Shaping a minibinder to a SLOG family protein

The site on this SLOG family protein from Monoglobus pectinilyticus poses a mixed chemical problem. Hydrophobic side chains on its helices lie among acidic and basic ones, and beside them runs a loop bearing both charged and aromatic residues. A binder has to cover the greasy surface without stranding the polar groups around it.

The target sequence is: MKCCFCGHGRYWEVPNSIVVLLLETIEYLINYRNVDTFISGGMGEFDRLCESAIGELKKSYPHIKLFLYIPYMTKYLSNNMEYLHKKYDEIIYPELEQVYYKSAIQKRNRIMIDESDFMVAYVRNDKGGARQSYKYAKRSKKIKIINLVEYI

The starting design, a 67-residue minibinder, is: MKDMDAYEFVFKIMLFAAKNGVPFRNDESMASALEEENHEELEEKFREIFEKYGLSKEFDEFIKELQ

All the structures and changes in binding described here come from computation, not experiment. At the start, the binder's first helix lays Y7, F11, M14 and L15 against the target, while the following loop and second helix gather around target W12. Substitutions are always in the binder, and each candidate is built on and compared with the baseline, the best design so far.

The first candidate, N26V with A31S, is predicted to bind far better. Binder N26 and A31 both rested against target W12. Now V26 makes a backbone-to-backbone hydrogen bond with target V14, and the S31 hydroxyl reaches target E45. Nearby, binder F24 and R25 gain hydrogen bonds to target N16 and the E13 backbone. The two loops appear to fall into register, although the credit cannot be divided between the substitutions. Both enter the baseline.

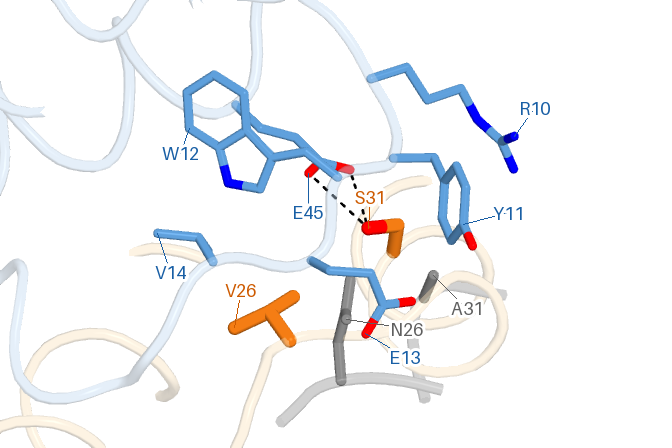
N26V and A31S near target W12, V14 and E45, with old side chains gray, new ones orange and target residues blue. Each close-up shows one of several predicted models, with close polar atoms joined by dashes; the description keeps to bonds found in a majority of the models.

Y7L with D27N ranks far worse. Leucine still lies against target E45 and R48, as the tyrosine did, and binder position 27 stays peripheral. Binder K12 loses its salt bridge to target E56, and binder D5 trades target K87 for R48. Perhaps a flat ring seats the helix on these long charged side chains better than a branched group does.

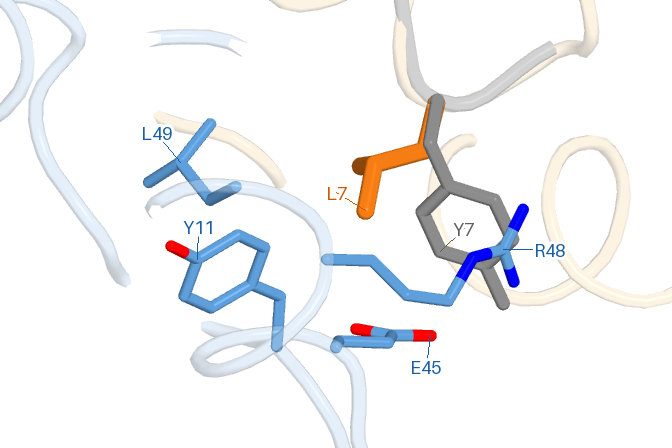
Y7L beside target E45, R48 and L49.

D5Q with F11N is also expected to be a much weaker binder. Binder F11 spanned target V19, L23, L49, S52, A53 and E56. Asparagine hydrogen bonds to target S52 and the R48 backbone but covers much less, and the pose shifts. Q5 also gives up the salt bridge to target K87. The new polar bonds probably cannot repay the loss of buried hydrophobic surface.

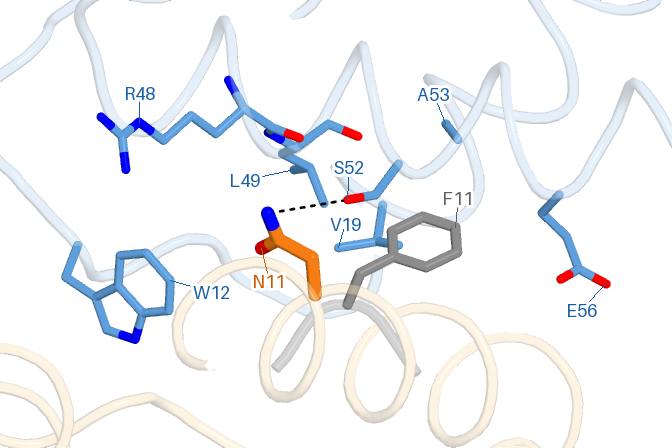
F11N among target V19, R48, L49 and S52.

Combining F11I and E35Y is predicted to destabilize the complex severely. No reliable arrangement emerges, so the new contacts cannot be read. The pair removes both the binder's broadly buried ring and its E35 salt bridge to target R10, and either loss could matter.

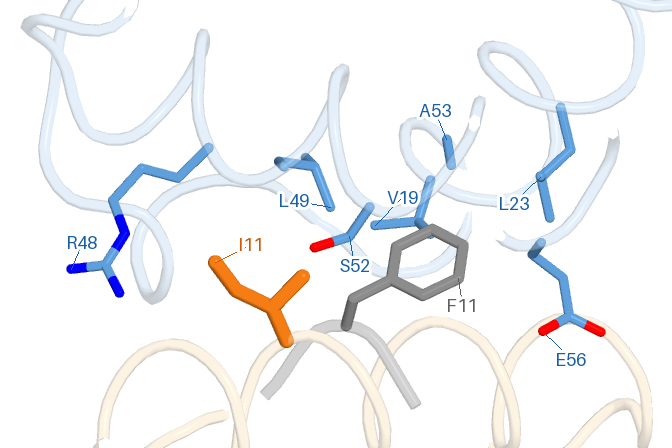
F11I with target V19, L23, L49 and A53.

Y7E with K12H is inferior by the score. Glutamate stays against target R48 but leaves E45, whose like charge may repel it. Histidine only grazes target E56, where lysine formed a salt bridge, and binder D5 loses its pairing with target K87.

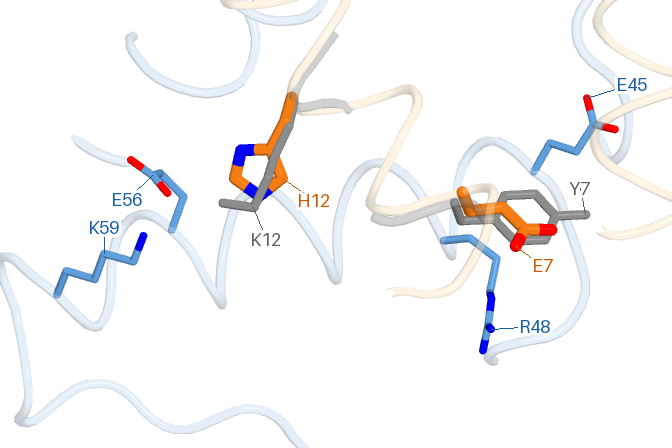
Y7E and K12H near target E45, R48, E56 and K59.

The next candidate, Y7E with R25M, is predicted to bind far worse. E7 again keeps only target R48, and the salt bridges from binder D5 and K12 disappear. Methionine follows arginine's path along target E13, V14 and P15, but lacks its hydrogen bond to the E13 backbone and the positive charge that may suit this acidic spot.

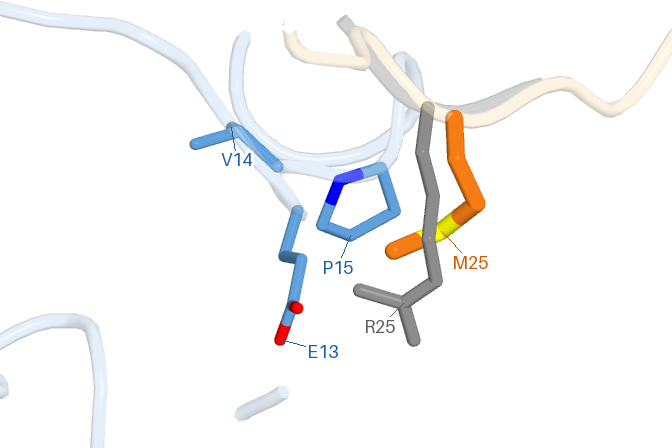
R25M along target E13, V14 and P15.

F24L with R25K ranks worse. Leucine keeps the backbone pairing with target N16 but loses a further hydrogen bond to that residue. Lysine forms a salt bridge with target E13 and touches P15, while giving up arginine's backbone hydrogen bond and its contact with V14. The binder loop seems less snug despite the new charge pair.

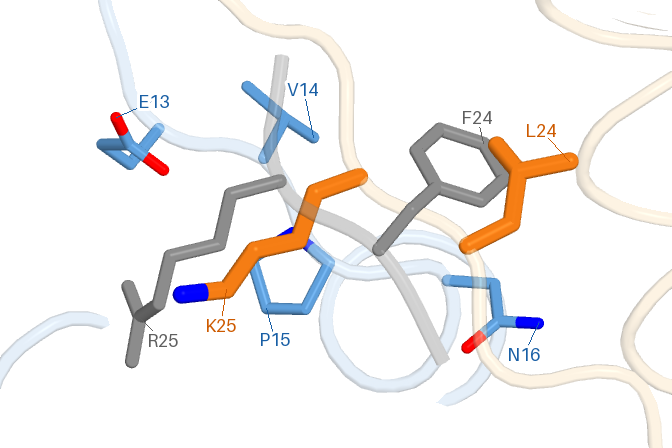
F24L and R25K beside target E13, V14, P15 and N16.

Y7L with S32D comes out far inferior by the score. Aspartate turns the serine's hydrogen bond to target R10 into a salt bridge, and leucine adds contact with target L49. Yet binder D5 switches partners and K12 lets go of target E56, just as in the earlier Y7L candidate. That repetition casts suspicion on the leucine.

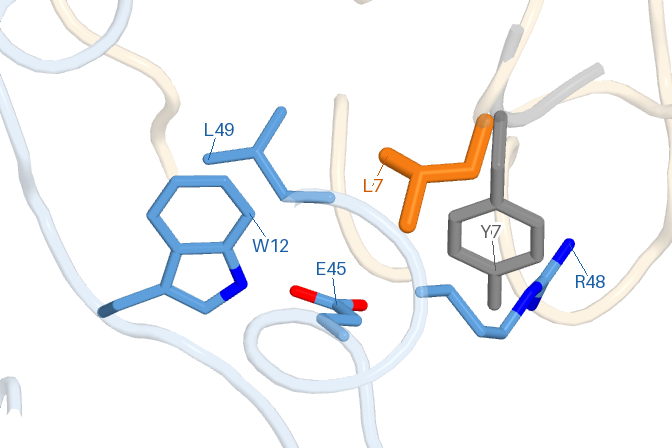
Y7L against target E45, R48 and L49.

P23K with R25K is predicted to stabilize the complex, and both are carried forward. Binder position 23 only brushes target N16 before and after, while K25 lies along target E13, V14 and P15 without arginine's hydrogen bond. These contacts do not explain the gain, though removing proline might let the loop relax. R25K is evidently acceptable here, which points to F24L as the likelier liability in their earlier pairing.

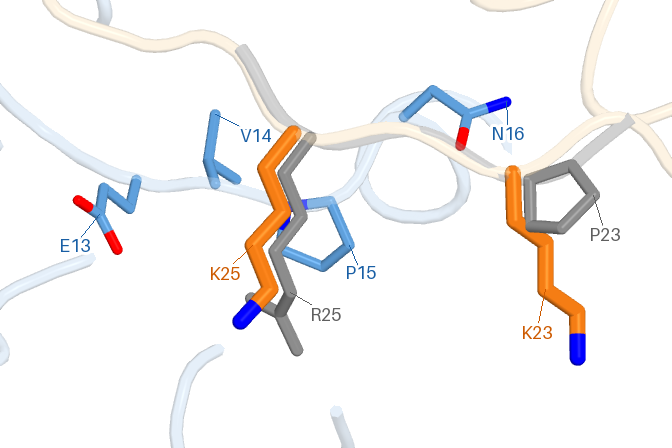
P23K and R25K near target E13, V14, P15 and N16.

M14F with L15G is expected to make a far weaker binder. Phenylalanine keeps methionine's contact with target N16 and V19 and adds I18, but the backbone hydrogen bond to N16 is lost. Glycine abandons most of leucine's coverage of target V19 and L23, and may also loosen the helix.

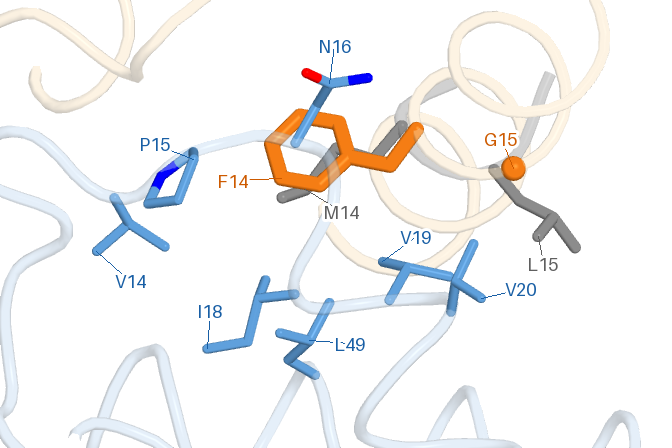
M14F and L15G near target N16, I18 and V19.

E28K with E35R ranks about the same, so the baseline stands. Binder position 28 previously had no lasting contact, and lysine now settles against target W12. Arginine still touches target R10 but replaces a salt bridge with neighboring like charges. A gain and a loss may cancel, or neither may count for much.

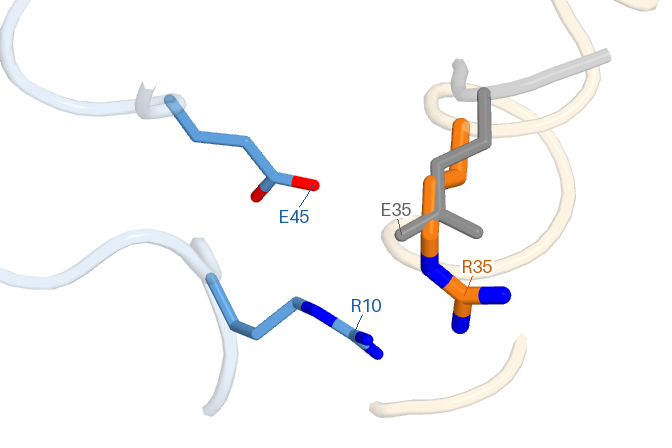
E35R beside target R10 and E45.

F11T with L15H is predicted to bind much worse, and the model finds no dependable placement for it. Binder F11 and L15 jointly covered target V19 and L23. Making both more polar, and one much smaller, plausibly dismantles the hydrophobic center of the interface.

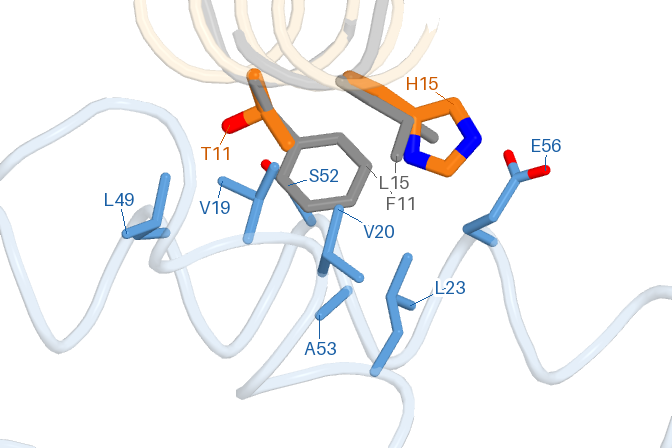
F11T and L15H laid onto the baseline's pose, near target V19, L23 and L49.

E8T with F11Y ranks worse. Threonine hydrogen bonds to target S52, which glutamate scarcely reached. Tyrosine keeps most of the phenylalanine's contacts but loses target L23. Retaining the ring may be why this is milder than the other changes at binder position 11, though a hydroxyl seems poorly suited to the hydrophobic patch.

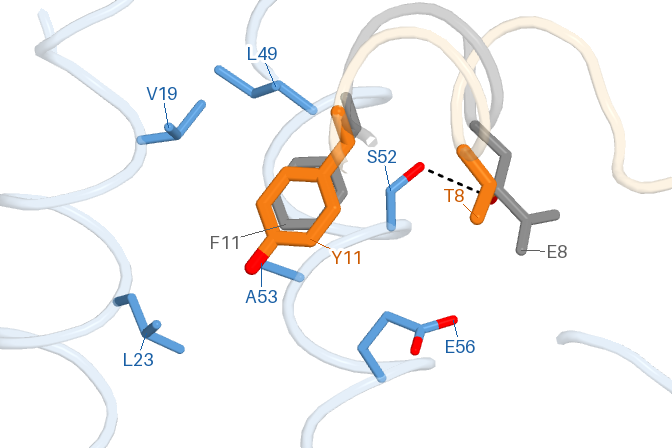
E8T and F11Y near target V19, L23, S52 and E56.

Y7W with V26L leaves predicted binding essentially unchanged and is not adopted. Tryptophan covers target E45 and R48 as tyrosine did and adds L49, while binder F11 loses contact with target L49 and E56. L26 preserves the backbone pairing with target V14 and extends it to E13. Both positions seem to tolerate a larger residue of similar character.

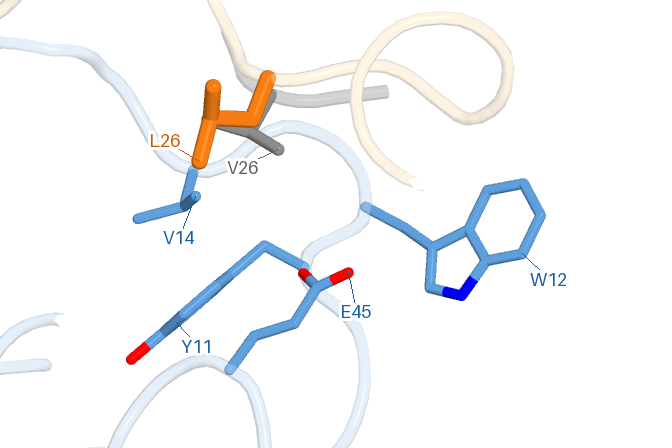
V26L near target Y11, W12 and V14.

M14F with E35D is predicted to destabilize the complex substantially. Phenylalanine again touches target N16 and V19 without methionine's backbone hydrogen bond. The shorter aspartate keeps the salt bridge to target R10 but no longer packs against it, and sits near the like-charged target E45. With both M14F candidates faring badly, the rigid ring is a reasonable suspect.

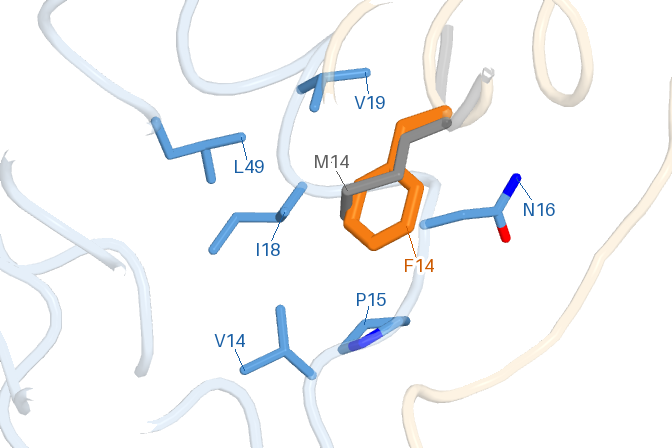
M14F beside target N16, I18 and V19.

M14I with V26N ranks far worse. Isoleucine also contacts target N16 and V19 but loses the backbone hydrogen bond. N26 returns to target W12, its pairing with V14 disappears, and binder F24 loses its hydrogen bonds to target N16. This undoes much of the first candidate's loop arrangement, suggesting that V26 supports it, although M14I may share the blame.

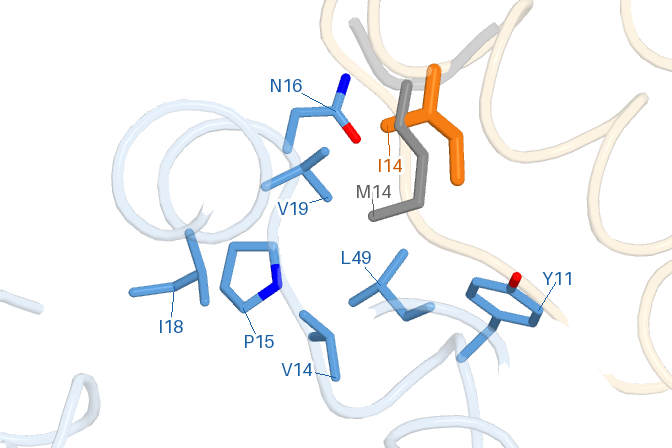
M14I near target V14, N16 and V19.

S32D with L34T is superior by the score, and both join the baseline. Binder S32 has no persistent contact in the preceding design, whereas D32 forms a salt bridge with target R10. Binder L34 was only skimming target E45, and T34 makes no regular contact. The charge pair is the visible gain, though replacing a little-used leucine may also help. The earlier setback with S32D therefore looks more attributable to Y7L.

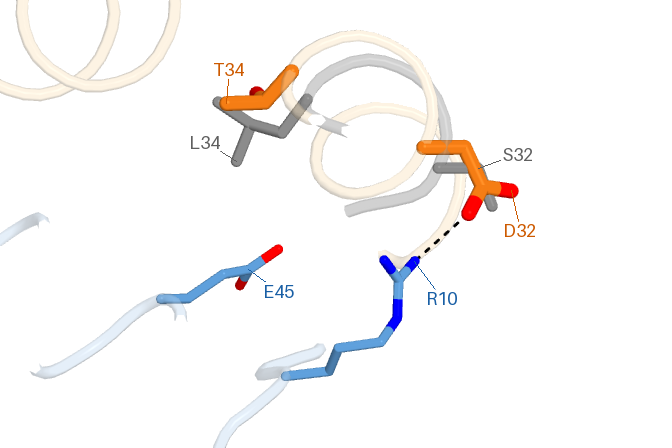
S32D and L34T near target R10 and E45.

This last candidate is the best overall, carrying P23K, R25K, N26V, A31S, S32D and L34T. It ranks far better than the start, and its interface is predicted with confidence.

Its sequence is: MKDMDAYEFVFKIMLFAAKNGVKFKVDESMSDATEEENHEELEEKFREIFEKYGLSKEFDEFIKELQ

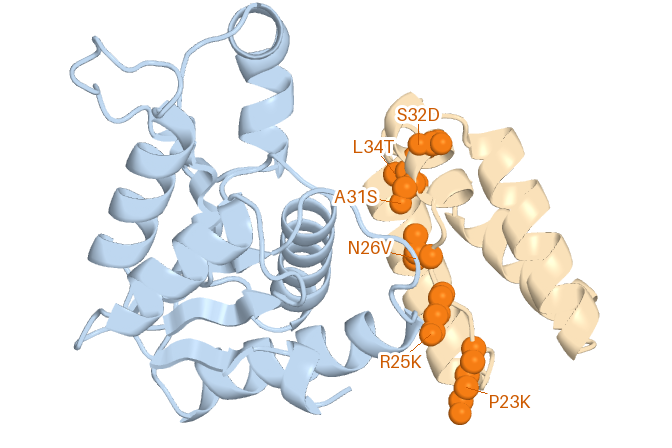
The final complex, with the target pale blue, the binder pale orange and side chains that differ from the start as orange spheres.

The predictions favor a binder with a hydrophobic first helix and a closely paired loop, bearing in mind that every substitution was tested with a partner. On the helix, they favor phenylalanine at 11 and leucine at 15 over target V19 and L23, flexible methionine at 14 beside target N16, and an aromatic ring at 7 across target E45 and R48. In the loop, they favor F24, a basic residue at 25, and valine or leucine at 26, with the binder's backbone hydrogen bonded to the target between E13 and N16. On the second helix, they favor a small hydroxyl at 31 for target E45 and acidic side chains toward target R10, notably at 32. The changes to avoid, by these predictions, are smaller or more polar residues at binder positions 11 and 15, phenylalanine or isoleucine at 14, leucine or glutamate at 7, and asparagine at 26, even where they offer a new polar contact.